# Design review: an antibody Fv against a Thermoprotei PqqD family protein

The starting design is an antibody Fv of 226 residues, modelled with its heavy-chain CDR2 against a largely helical surface of a PqqD family protein from Thermoprotei. All structures and binding effects here are inferred by computation, and none is measured.

Target sequence, possibly one domain of the protein: MISHDMKPLRQGEHVGMEGENYIVALSEEEAYALNPAAYYIWTLCDGVRTVNDIISKVASDLKLEVSEVESPVETIIEALFQAKLVTMGETGEEQRNIETESPDVESEEES

Starting design: VH: QVQLVQSGAEVKKPGSSVKVSCKASGGSFSTYSIHWVRQAPGQGLEWIGRIVLFFDITNYNQKFKGRATITADKSTSTAYMELSSLRSEDTAVYYCARVAEFTRGLLGYWGQGTLVTVSS VL: QIQLTQSPSSLSASVGDRVTITCSASSSIRNLYWYQQKPGKAPKAWIYYASNLASGVPSRFSGSGSGTDYTLTISSLQPEDFATYYCQQDSSSLFTFGGGTKVEIK

Predicted structure:
């Protein structure tokens, strides 16, 4: 279960198309075919938008209520996370090892 | 450039089902919502339901719950409305429609209509 | 579901008349829309968000209202305005139409 306060950050690069699907490569050996909805949400995962921000953006873009898109957006983000196509900036076991990475994040934040 | 083209007229017996198709072309991401509206002869407009093609989200008028099923084939940009357990009062012109891009709910684009006649 | 009640259900009027049609909602709604329909034709979008005219709609048409009470007004009725007018709302993505108001030649 994902928290709406998490800030998913997309991984990989869009490298081509296969029919209607977008091909996103994590490496030379690992690539995924994203349907248009999954790709759209993947592009919104910029590490700055919370999951709640993404849900609100999707609702606005589709002219729907937040409550209508909440579940499908969550499902897509969860699937992207399981495929390692997004990260949540979370640490395992509640932040015992994040201290060495915090300073670098400040200088490399994407706008 | 938005176009909605519906399948042809049908004559059905009471108790059977009908499935009307609506092929959509044109439009943007925000217009992937297809609504179904019917109009019995001499009567007003009645909303049946809609589907958001992007996510397959459906919503129905409570009156049609259990009898109407709206589906879509994204590869052909075609929506379908199936109405089961037909009765004579289901005789109507069935329209598909799309929301205009600049609004939340204005049905700005309409198909040509499909006459469904239910007679014994 | 929210119900929309249009009044009157029909009216007869002459060219040049001022015509007012009402649409009342059973509870407060987010947005109200109006459609014009002529016999044998699909409805045409006419007014959105209560008061904004759709493209190509003559300026003699206007709309107003908020909450539960809305009106469509034709300031000087023209021959091409004889039609049926429907209101519609979109709250909670559950659309409803009013019963329609038929504007006929007197």
């Amino acid at each position: 279960m994902i928290s709406h306060d998490m800030k998913p950050l997309r991984q990989g690069e869009h490298v081509g198309m296969e029919g209607e699907n977008y091909i996103v490569a994590l490496s030379e050996e690992e690539a995924y075919a994203l349907n248009p909805a999954a790709y759209y949400i993947w592009t919104l995962c910029d590490g700055v938008r919370t999951v709640n921000d993404i849900i609100s953006k999707v609702a606005s873009d589709l002219k729907l209520e937040v409550s209508e898109v909440e579940s499908p957006v969550e499902t897509i983000i969860e699937a992207l996370f399981q495929a390692k196509l997004v990260t949540m900036g979370e640490t395992g076991e509640e932040q015992r090892n994040i201290e060495t990475e915090s300073p670098d994040v400040e200088s490399e934040e994407e706008s | 450039q938005v176009q909605l083209v519906q399948s042809g007229a049908e004559v059905k017996k009471p108790g059977s089902s009908v499935k009307v198709s609506c092929k959509a072309s044109g439009g943007s991401f925000s217009t992937y919502s297809i609504h179904w509206v019917r109009q019995a002869p001499g009567q007003g407009l009645e909303w049946i339901g809609r589907i958001v093609l992007f996510f397959d989200i459906t919503n129905y008028n409570q009156k049609f719950k259990g009898r109407a099923t709206i589906t879509a084939d994204k590869s052909t940009s075609t929506a379908y409305m199936e109405l089961s357990s037909l009765r004579s009062e289901d005789t109507a012109v069935y329209y598909c429609a799309r929301v205009a891009e600049f609004t939340r709910g204005l049905l700005g684009y309409w198909g040509q209509g499909t006459l469904v006649t239910v007679s014994s | 579901q929210i119900q929309l009640t249009q009044s009157p259900s029909s009216l007869s009027a002459s060219v040049g008349d001022r015509v007012t049609i009402t649409c009342s909602a059973s509870s407060s709604i987010r947005n109200l829309y109006w459609y014009q329909q002529k016999p044998g034709k699909a409805p045409k979008a006419w007014i959105y968000y209560a008061s904004n005219l759709a493209s190509g709609v003559p300026s003699r048409f206007s709309g107003s209202g908020s909450g539960t009470d809305y009106t469509l007004t034709i300031s000087s009725l023209q021959p091409e305005d004889f039609a049926t007018y429907y209101c519609q709302q979109d709250s909670s993505s559950l659309f409803t139409f009013g019963g329609g108001t038929k504007v006929e030649i007197k």

Binder residues carry the prefix H: (heavy) or L: (light), and unprefixed residues belong to the target. Numbering runs sequentially along each chain and follows no antibody scheme.

In CDR-H2, H:Phe54 rests against Pro36, Ala37, Tyr40 and Leu62, while H:Phe55 lies among Ala37, Val58, Leu62, Val69, Pro72 and Ile76. H:Val52 meets Leu64, and H:Phe29 of CDR-H1 covers Tyr40, Asp61 and Leu62. Beside this hydrophobic patch is a charged rim. There Glu68 forms a salt bridge with H:Arg50 and a hydrogen bond with L:Ser93. Glu65 pairs with both L:Arg30 and H:Arg104, and the latter also leans on Lys63.

## 1. H:Phe54Ser

Relative to the current lead, here the starting design, H:Phe54Ser makes the predicted interaction with the target much weaker. The phenyl ring covers Pro36, Ala37, Tyr40 and Leu62, whereas the serine mutant cannot be placed reliably on the target. A small polar side chain probably leaves this hydrophobic surface uncovered.

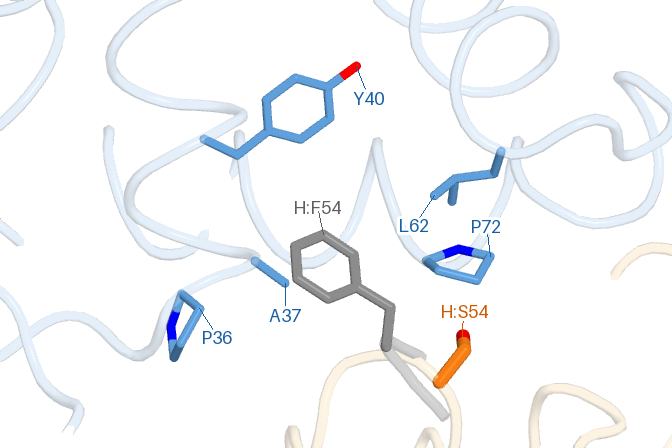
H:Phe54Ser near Pro36, Ala37, Tyr40 and Leu62, with the old side chain in gray, the new one in orange and target residues in blue. Here and below, any dashes link polar atoms that lie close in one sampled model; the discussion ignores those that don't recur across predictions.

## 2. H:Phe55Met

The H:Phe55Met mutant is predicted to bind the target far worse. Phenylalanine sits among aliphatic side chains, including Val58, Leu62, Val69 and Ile76, and with methionine no convincing complex emerges. Since methionine is also hydrophobic, the site seems to need the breadth and rigidity of a ring.

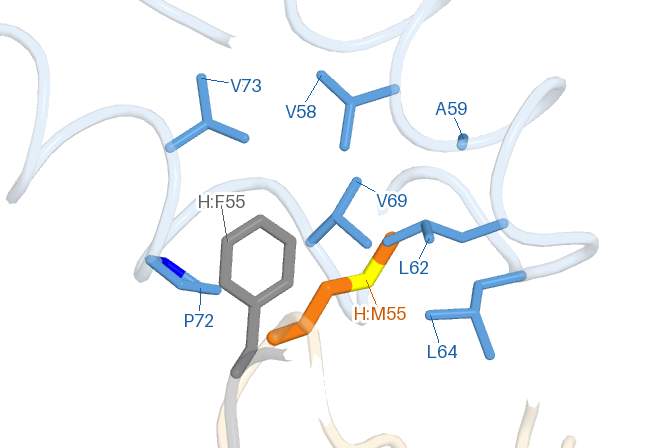
H:Phe55Met laid onto the earlier design's pose, with Val58, Leu62, Val69 and Pro72.

## 3. H:Arg50Leu

Consider H:Arg50Leu, which greatly hurts modelled binding. Leucine cannot reproduce the salt bridge from this CDR-H2 arginine to Glu68, and the mutant's position on the target becomes uncertain. The likely cost is the loss of a long hydrogen-bond donor facing the polar rim.

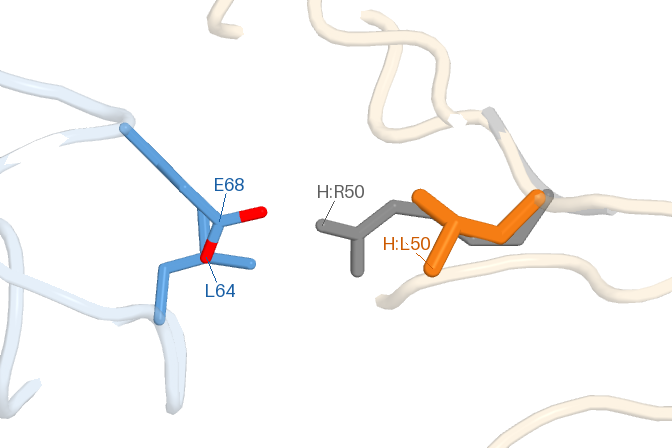
H:Arg50Leu superimposed on the earlier design's pose, beside Leu64 and Glu68.

## 4. H:Ile34Tyr

H:Ile34Tyr, when placed in the current lead, shifts predicted binding favorably by a large margin. Neither side chain at this CDR-H1 position holds a lasting contact with the target, so the effect looks indirect. Elsewhere, H:Phe55 reaches Leu64, and H:Arg104 settles against Glu65 and adds a salt bridge to Glu68, while H:Phe29 leaves Tyr40 and Leu62. The larger tyrosine may change how the binding loops are supported. This mutant becomes the current lead.

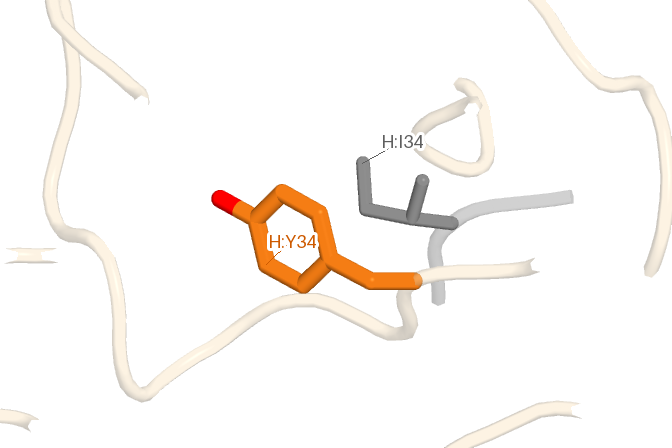
H:Ile34Tyr, with no target residue near enough to be drawn.

## 5. H:Phe54Leu

In the presence of H:Phe54Leu, computed binding appears enhanced. Leucine touches the same Pro36, Ala37, Tyr40 and Leu62, preserving the hydrophobic cover that serine cannot supply, but the Fv shifts on the target. H:Arg50 trades its Glu68 salt bridge for hydrogen bonds to the backbone of Leu62 and Lys63. H:Val52 gains Leu62, and H:Phe55 gives up Leu64 and Val69. The benefit may owe more to this rearrangement than to any local preference for leucine. The mutation is carried forward.

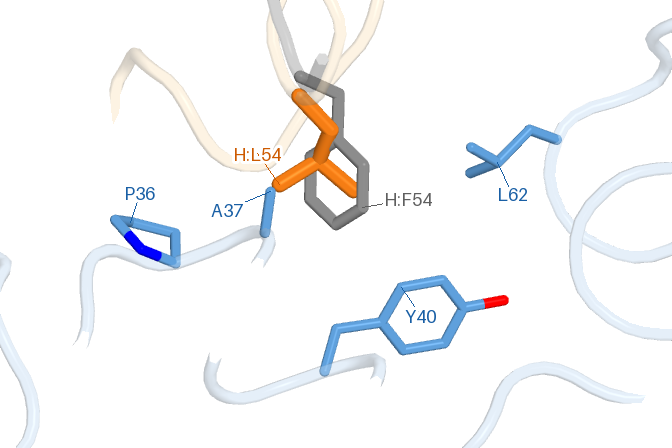
H:Phe54Leu with Pro36, Ala37, Tyr40 and Leu62.

## 6. H:Ser30Asn/L:Arg30Lys

Compared with the current lead, H:Ser30Asn/L:Arg30Lys makes the modelled interaction much weaker. In the lead, H:Ser30 hydrogen-bonds to Glu20 in a target loop, and L:Arg30 no longer has a stable partner on the target. The double mutant yields no dependable binding geometry. Disturbing the Glu20 bond is a plausible cause, but this comparison does not separate the two mutations.

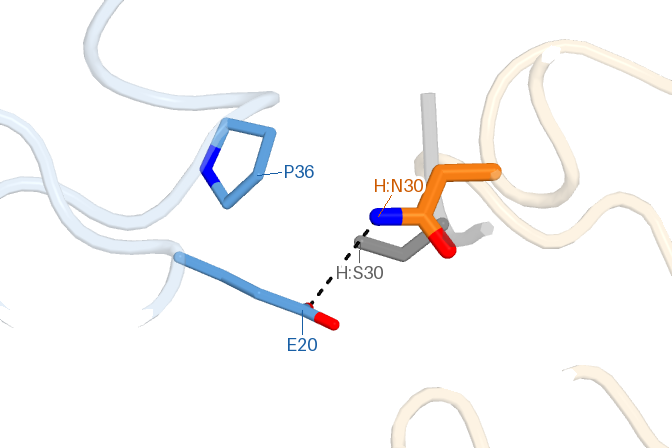
The H:Ser30Asn mutation beside Glu20 and Pro36.

## 7. H:Val52Tyr/H:Ile57Tyr

The H:Val52Tyr/H:Ile57Tyr mutant is expected to bind far worse. Both original CDR-H2 side chains lie against Leu64, with H:Val52 also touching Leu62. Once both are tyrosines, the complex is no longer well defined. The rings may be too bulky for this close approach to the target loop, though either mutation alone could be responsible.

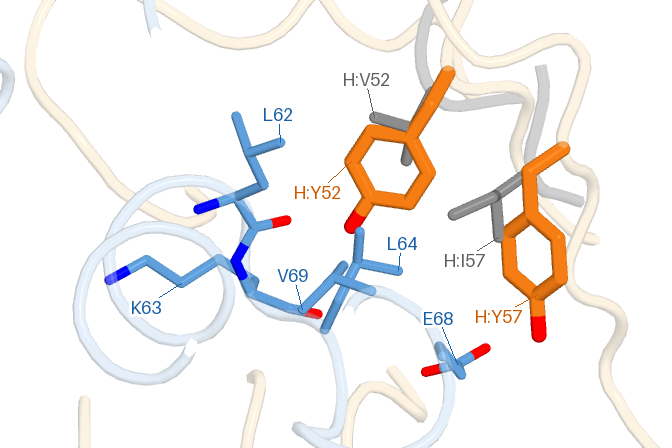
H:Val52Tyr/H:Ile57Tyr laid onto the earlier design's pose, with Leu62, Lys63, Leu64, Glu68 and Val69.

## 8. H:Arg104Ser/L:Arg30Lys

Take H:Arg104Ser/L:Arg30Lys, a pair that helps predicted binding. In the current lead H:Arg104 lies against Asp61 and Leu62, whereas serine only grazes Asp61 and Lys63. Its CDR-H3 neighbors engage instead: H:Phe102 meets Tyr40, and H:Thr103 rests on Asp61 and hydrogen-bonds through its own backbone to Lys63. A salt bridge between L:Asp90 and Lys63 is lost.

Neither L:Arg30 nor L:Lys30 keeps a contact with the target. This suggests that the smaller H:Ser104 lets CDR-H3 settle closer, but neither mutation can be credited alone. Both pass into the current lead.

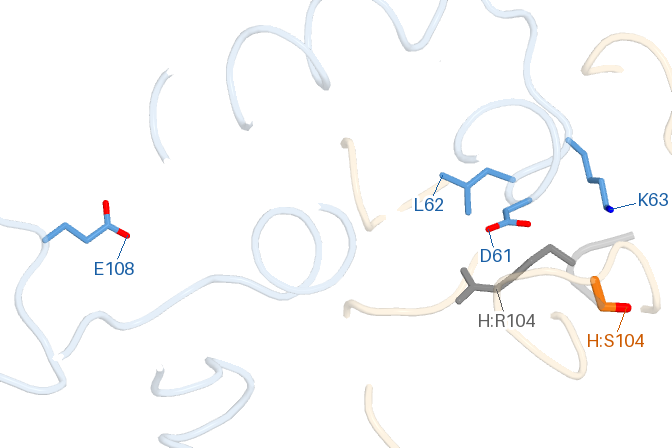
The H:Arg104Ser mutation with Asp61, Leu62, Lys63 and Glu108.

## 9. H:Ser30Lys

Placed in the current lead, H:Ser30Lys leaves computed binding about where it was. Serine hydrogen-bonds to Glu20 through both its backbone and its side chain. Lysine keeps the backbone bond and lies against Glu20 without forming a salt bridge, despite the opposite charges. That contact may offset the lost hydroxyl bond. The lead keeps serine.

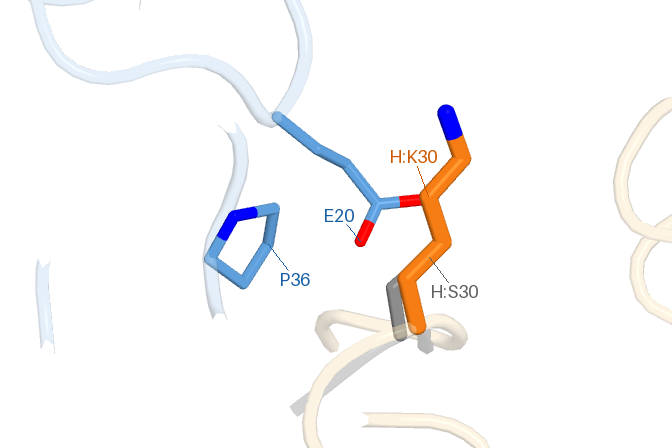
H:Ser30Lys next to Glu20 and Pro36.

## 10. L:Tyr33Met

With L:Tyr33Met present, predicted binding appears essentially unaffected. This CDR-L1 tyrosine only brushes Lys63, and methionine makes no persistent contact. H:Arg50 now lies against Lys63 and the L:Asp90 salt bridge to Lys63 returns, yet these additions bring no clear benefit. The mutation is not retained.

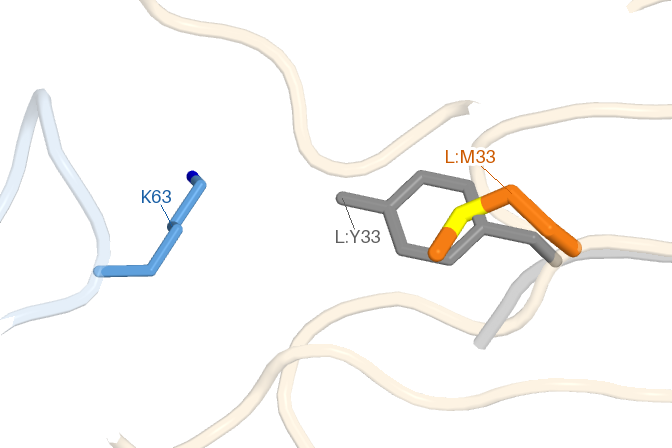
L:Tyr33Met shown with Lys63.

## 11. L:Ser93Arg

Relative to the current lead, L:Ser93Arg makes the modelled interaction neither clearly stronger nor weaker. The CDR-L3 serine hydrogen-bonds to Glu68 and to the backbone of Glu65. Arginine stretches along both residues and forms a salt bridge with Glu68, while H:Arg50 gains contact with Lys63 and H:Ile57 with Glu68. The new ion pair may simply repay the hydrogen bonds it replaces, so serine stays.

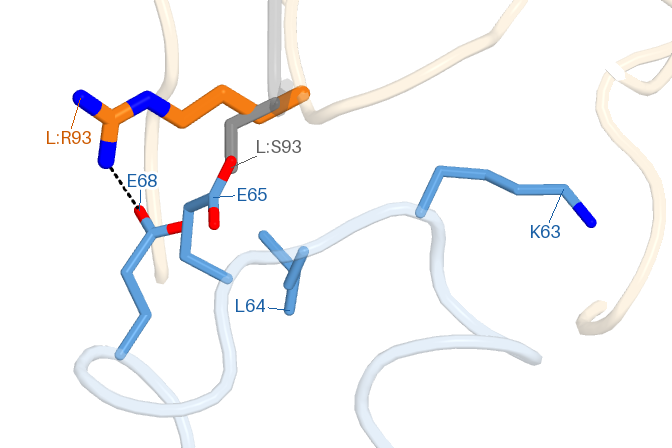
L:Ser93Arg alongside Lys63, Leu64, Glu65 and Glu68.

## 12. H:Phe102His/H:Ser104Thr

The H:Phe102His/H:Ser104Thr mutant is predicted to bind about as well as the current lead. Histidine keeps the contact with Tyr40 and adds Leu62, while threonine, like serine, only skims Asp61 and Lys63. Between them, H:Thr103 loses its backbone hydrogen bond to Lys63. The gain and loss may cancel, and neither mutation is kept.

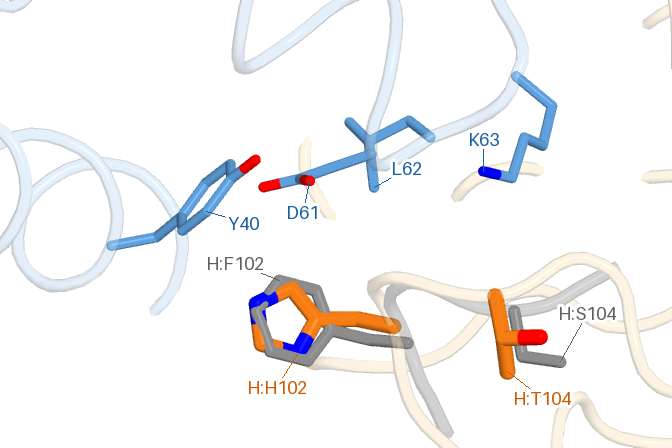
H:Phe102His/H:Ser104Thr with Tyr40, Asp61, Leu62 and Lys63.

## 13. L:Ser92Ala

Turn to L:Ser92Ala, which does not appreciably change computed binding. Serine and alanine each make only glancing contact with Glu65, so the hydroxyl at this CDR-L3 position seems to contribute little. The current lead is unchanged.

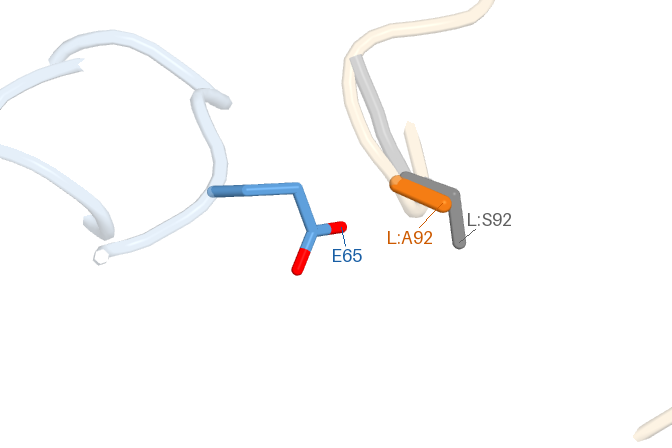
L:Ser92Ala near Glu65.

## 14. H:Arg50Asp

H:Arg50Asp, when introduced into the current lead, shifts predicted binding unfavorably. Arginine donates hydrogen bonds to the backbone of Leu62 and Lys63, whereas aspartate holds no stable contact. The hydrogen bonds from H:Asn59 to Glu68 and from the H:Phe29 backbone to Glu20 also disappear. New contact between H:Ile57 and Glu68, and a backbone-to-backbone bond between L:Ser93 and Lys63, do not make up the difference. Like leucine, aspartate lacks arginine's reach and donor groups, which probably accounts for both losses. Arginine is retained.

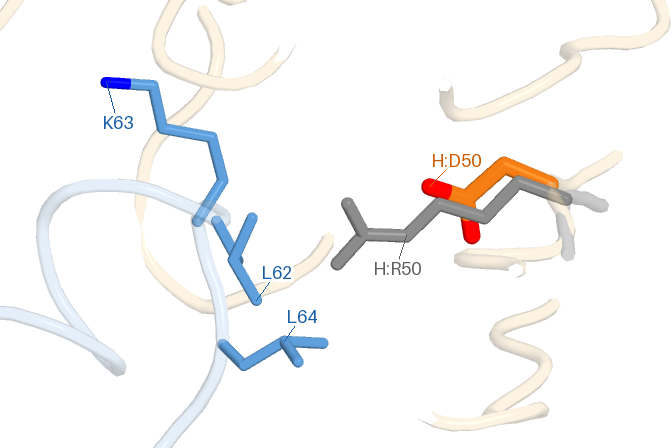
H:Arg50Asp beside Leu62, Lys63 and Leu64.

## 15. H:Leu54Phe

In the presence of H:Leu54Phe, modelled binding appears about the same. The restored ring covers Pro36, Ala37, Tyr40 and Leu62 just as leucine does, and H:Phe55 regains Val69. Leucine's advantage in mutant 5 may therefore depend on the surrounding sequence, and the contacts at this position do not explain it. The current lead keeps leucine.

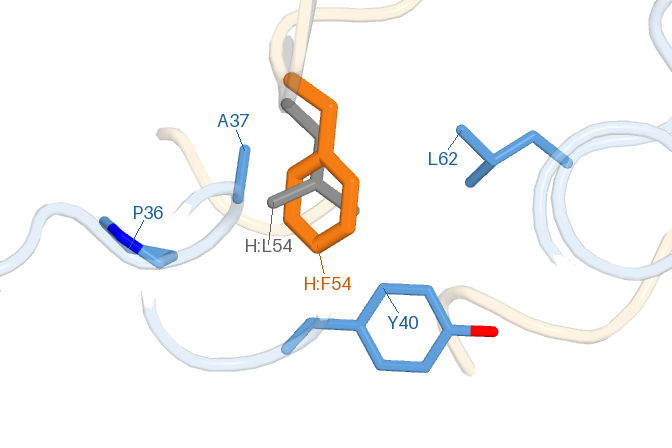
H:Leu54Phe against Pro36, Ala37, Tyr40 and Leu62.

## The best-ranked design

The overall best is mutant 8, which carries H:Ile34Tyr/H:Phe54Leu/H:Arg104Ser/L:Arg30Lys. It is predicted to bind far better than the starting design, and its interface is modelled with confidence.

Final sequence: VH: QVQLVQSGAEVKKPGSSVKVSCKASGGSFSTYSYHWVRQAPGQGLEWIGRIVLLFDITNYNQKFKGRATITADKSTSTAYMELSSLRSEDTAVYYCARVAEFTSGLLGYWGQGTLVTVSS VL: QIQLTQSPSSLSASVGDRVTITCSASSSIKNLYWYQQKPGKAPKAWIYYASNLASGVPSRFSGSGSGTDYTLTISSLQPEDFATYYCQQDSSSLFTFGGGTKVEIK

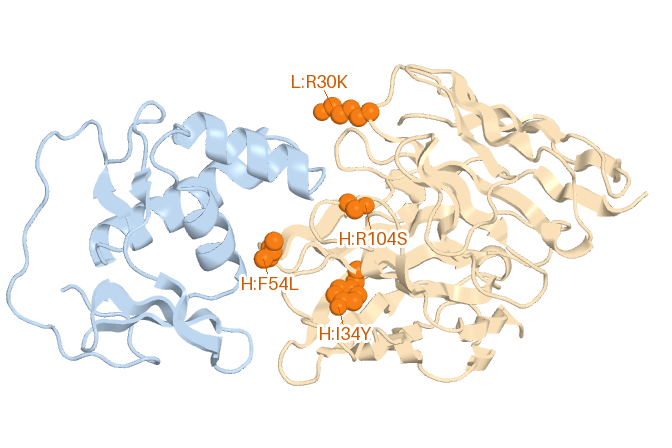
The whole final complex, with the target in pale blue, the binder in pale orange and the side chains that differ from the start as orange spheres.

## What this target wants from a binder

The predictions favor a hydrophobic center supplied by CDR-H2. H:Phe55 provides a ring among Ala37, Ile41, Val58, Leu62, Pro72 and Ile76. Position H:54 needs a sizeable nonpolar side chain, leucine or phenylalanine, over Pro36, Ala37, Tyr40 and Leu62. The compact, branched H:Val52 and H:Ile57 suit the surface at Leu64.

Around that center, the favored design relies largely on hydrogen bonds. H:Arg50 reaches the backbone of Leu62 and Lys63, H:Asn59 and L:Ser93 engage Glu68, and H:Ser30 and the H:Phe29 backbone hold Glu20. L:Asp90 and L:Phe95 lie against Lys63. CDR-H3 offers a ring to Tyr40 at H:102 and a threonine to Asp61 at H:103. A small residue at H:104 fits this arrangement, although its predicted benefit is seen only together with L:Arg30Lys. Away from the contact surface, tyrosine at H:34 is strongly favored over isoleucine.

The predictions argue against serine at H:54, methionine at H:55, leucine or aspartate at H:50, paired tyrosines at H:52 and H:57, and the H:Ser30Asn/L:Arg30Lys combination. Extra positive charge at H:30 or L:93 is tolerated but brings no predicted gain, even beside the target's glutamates.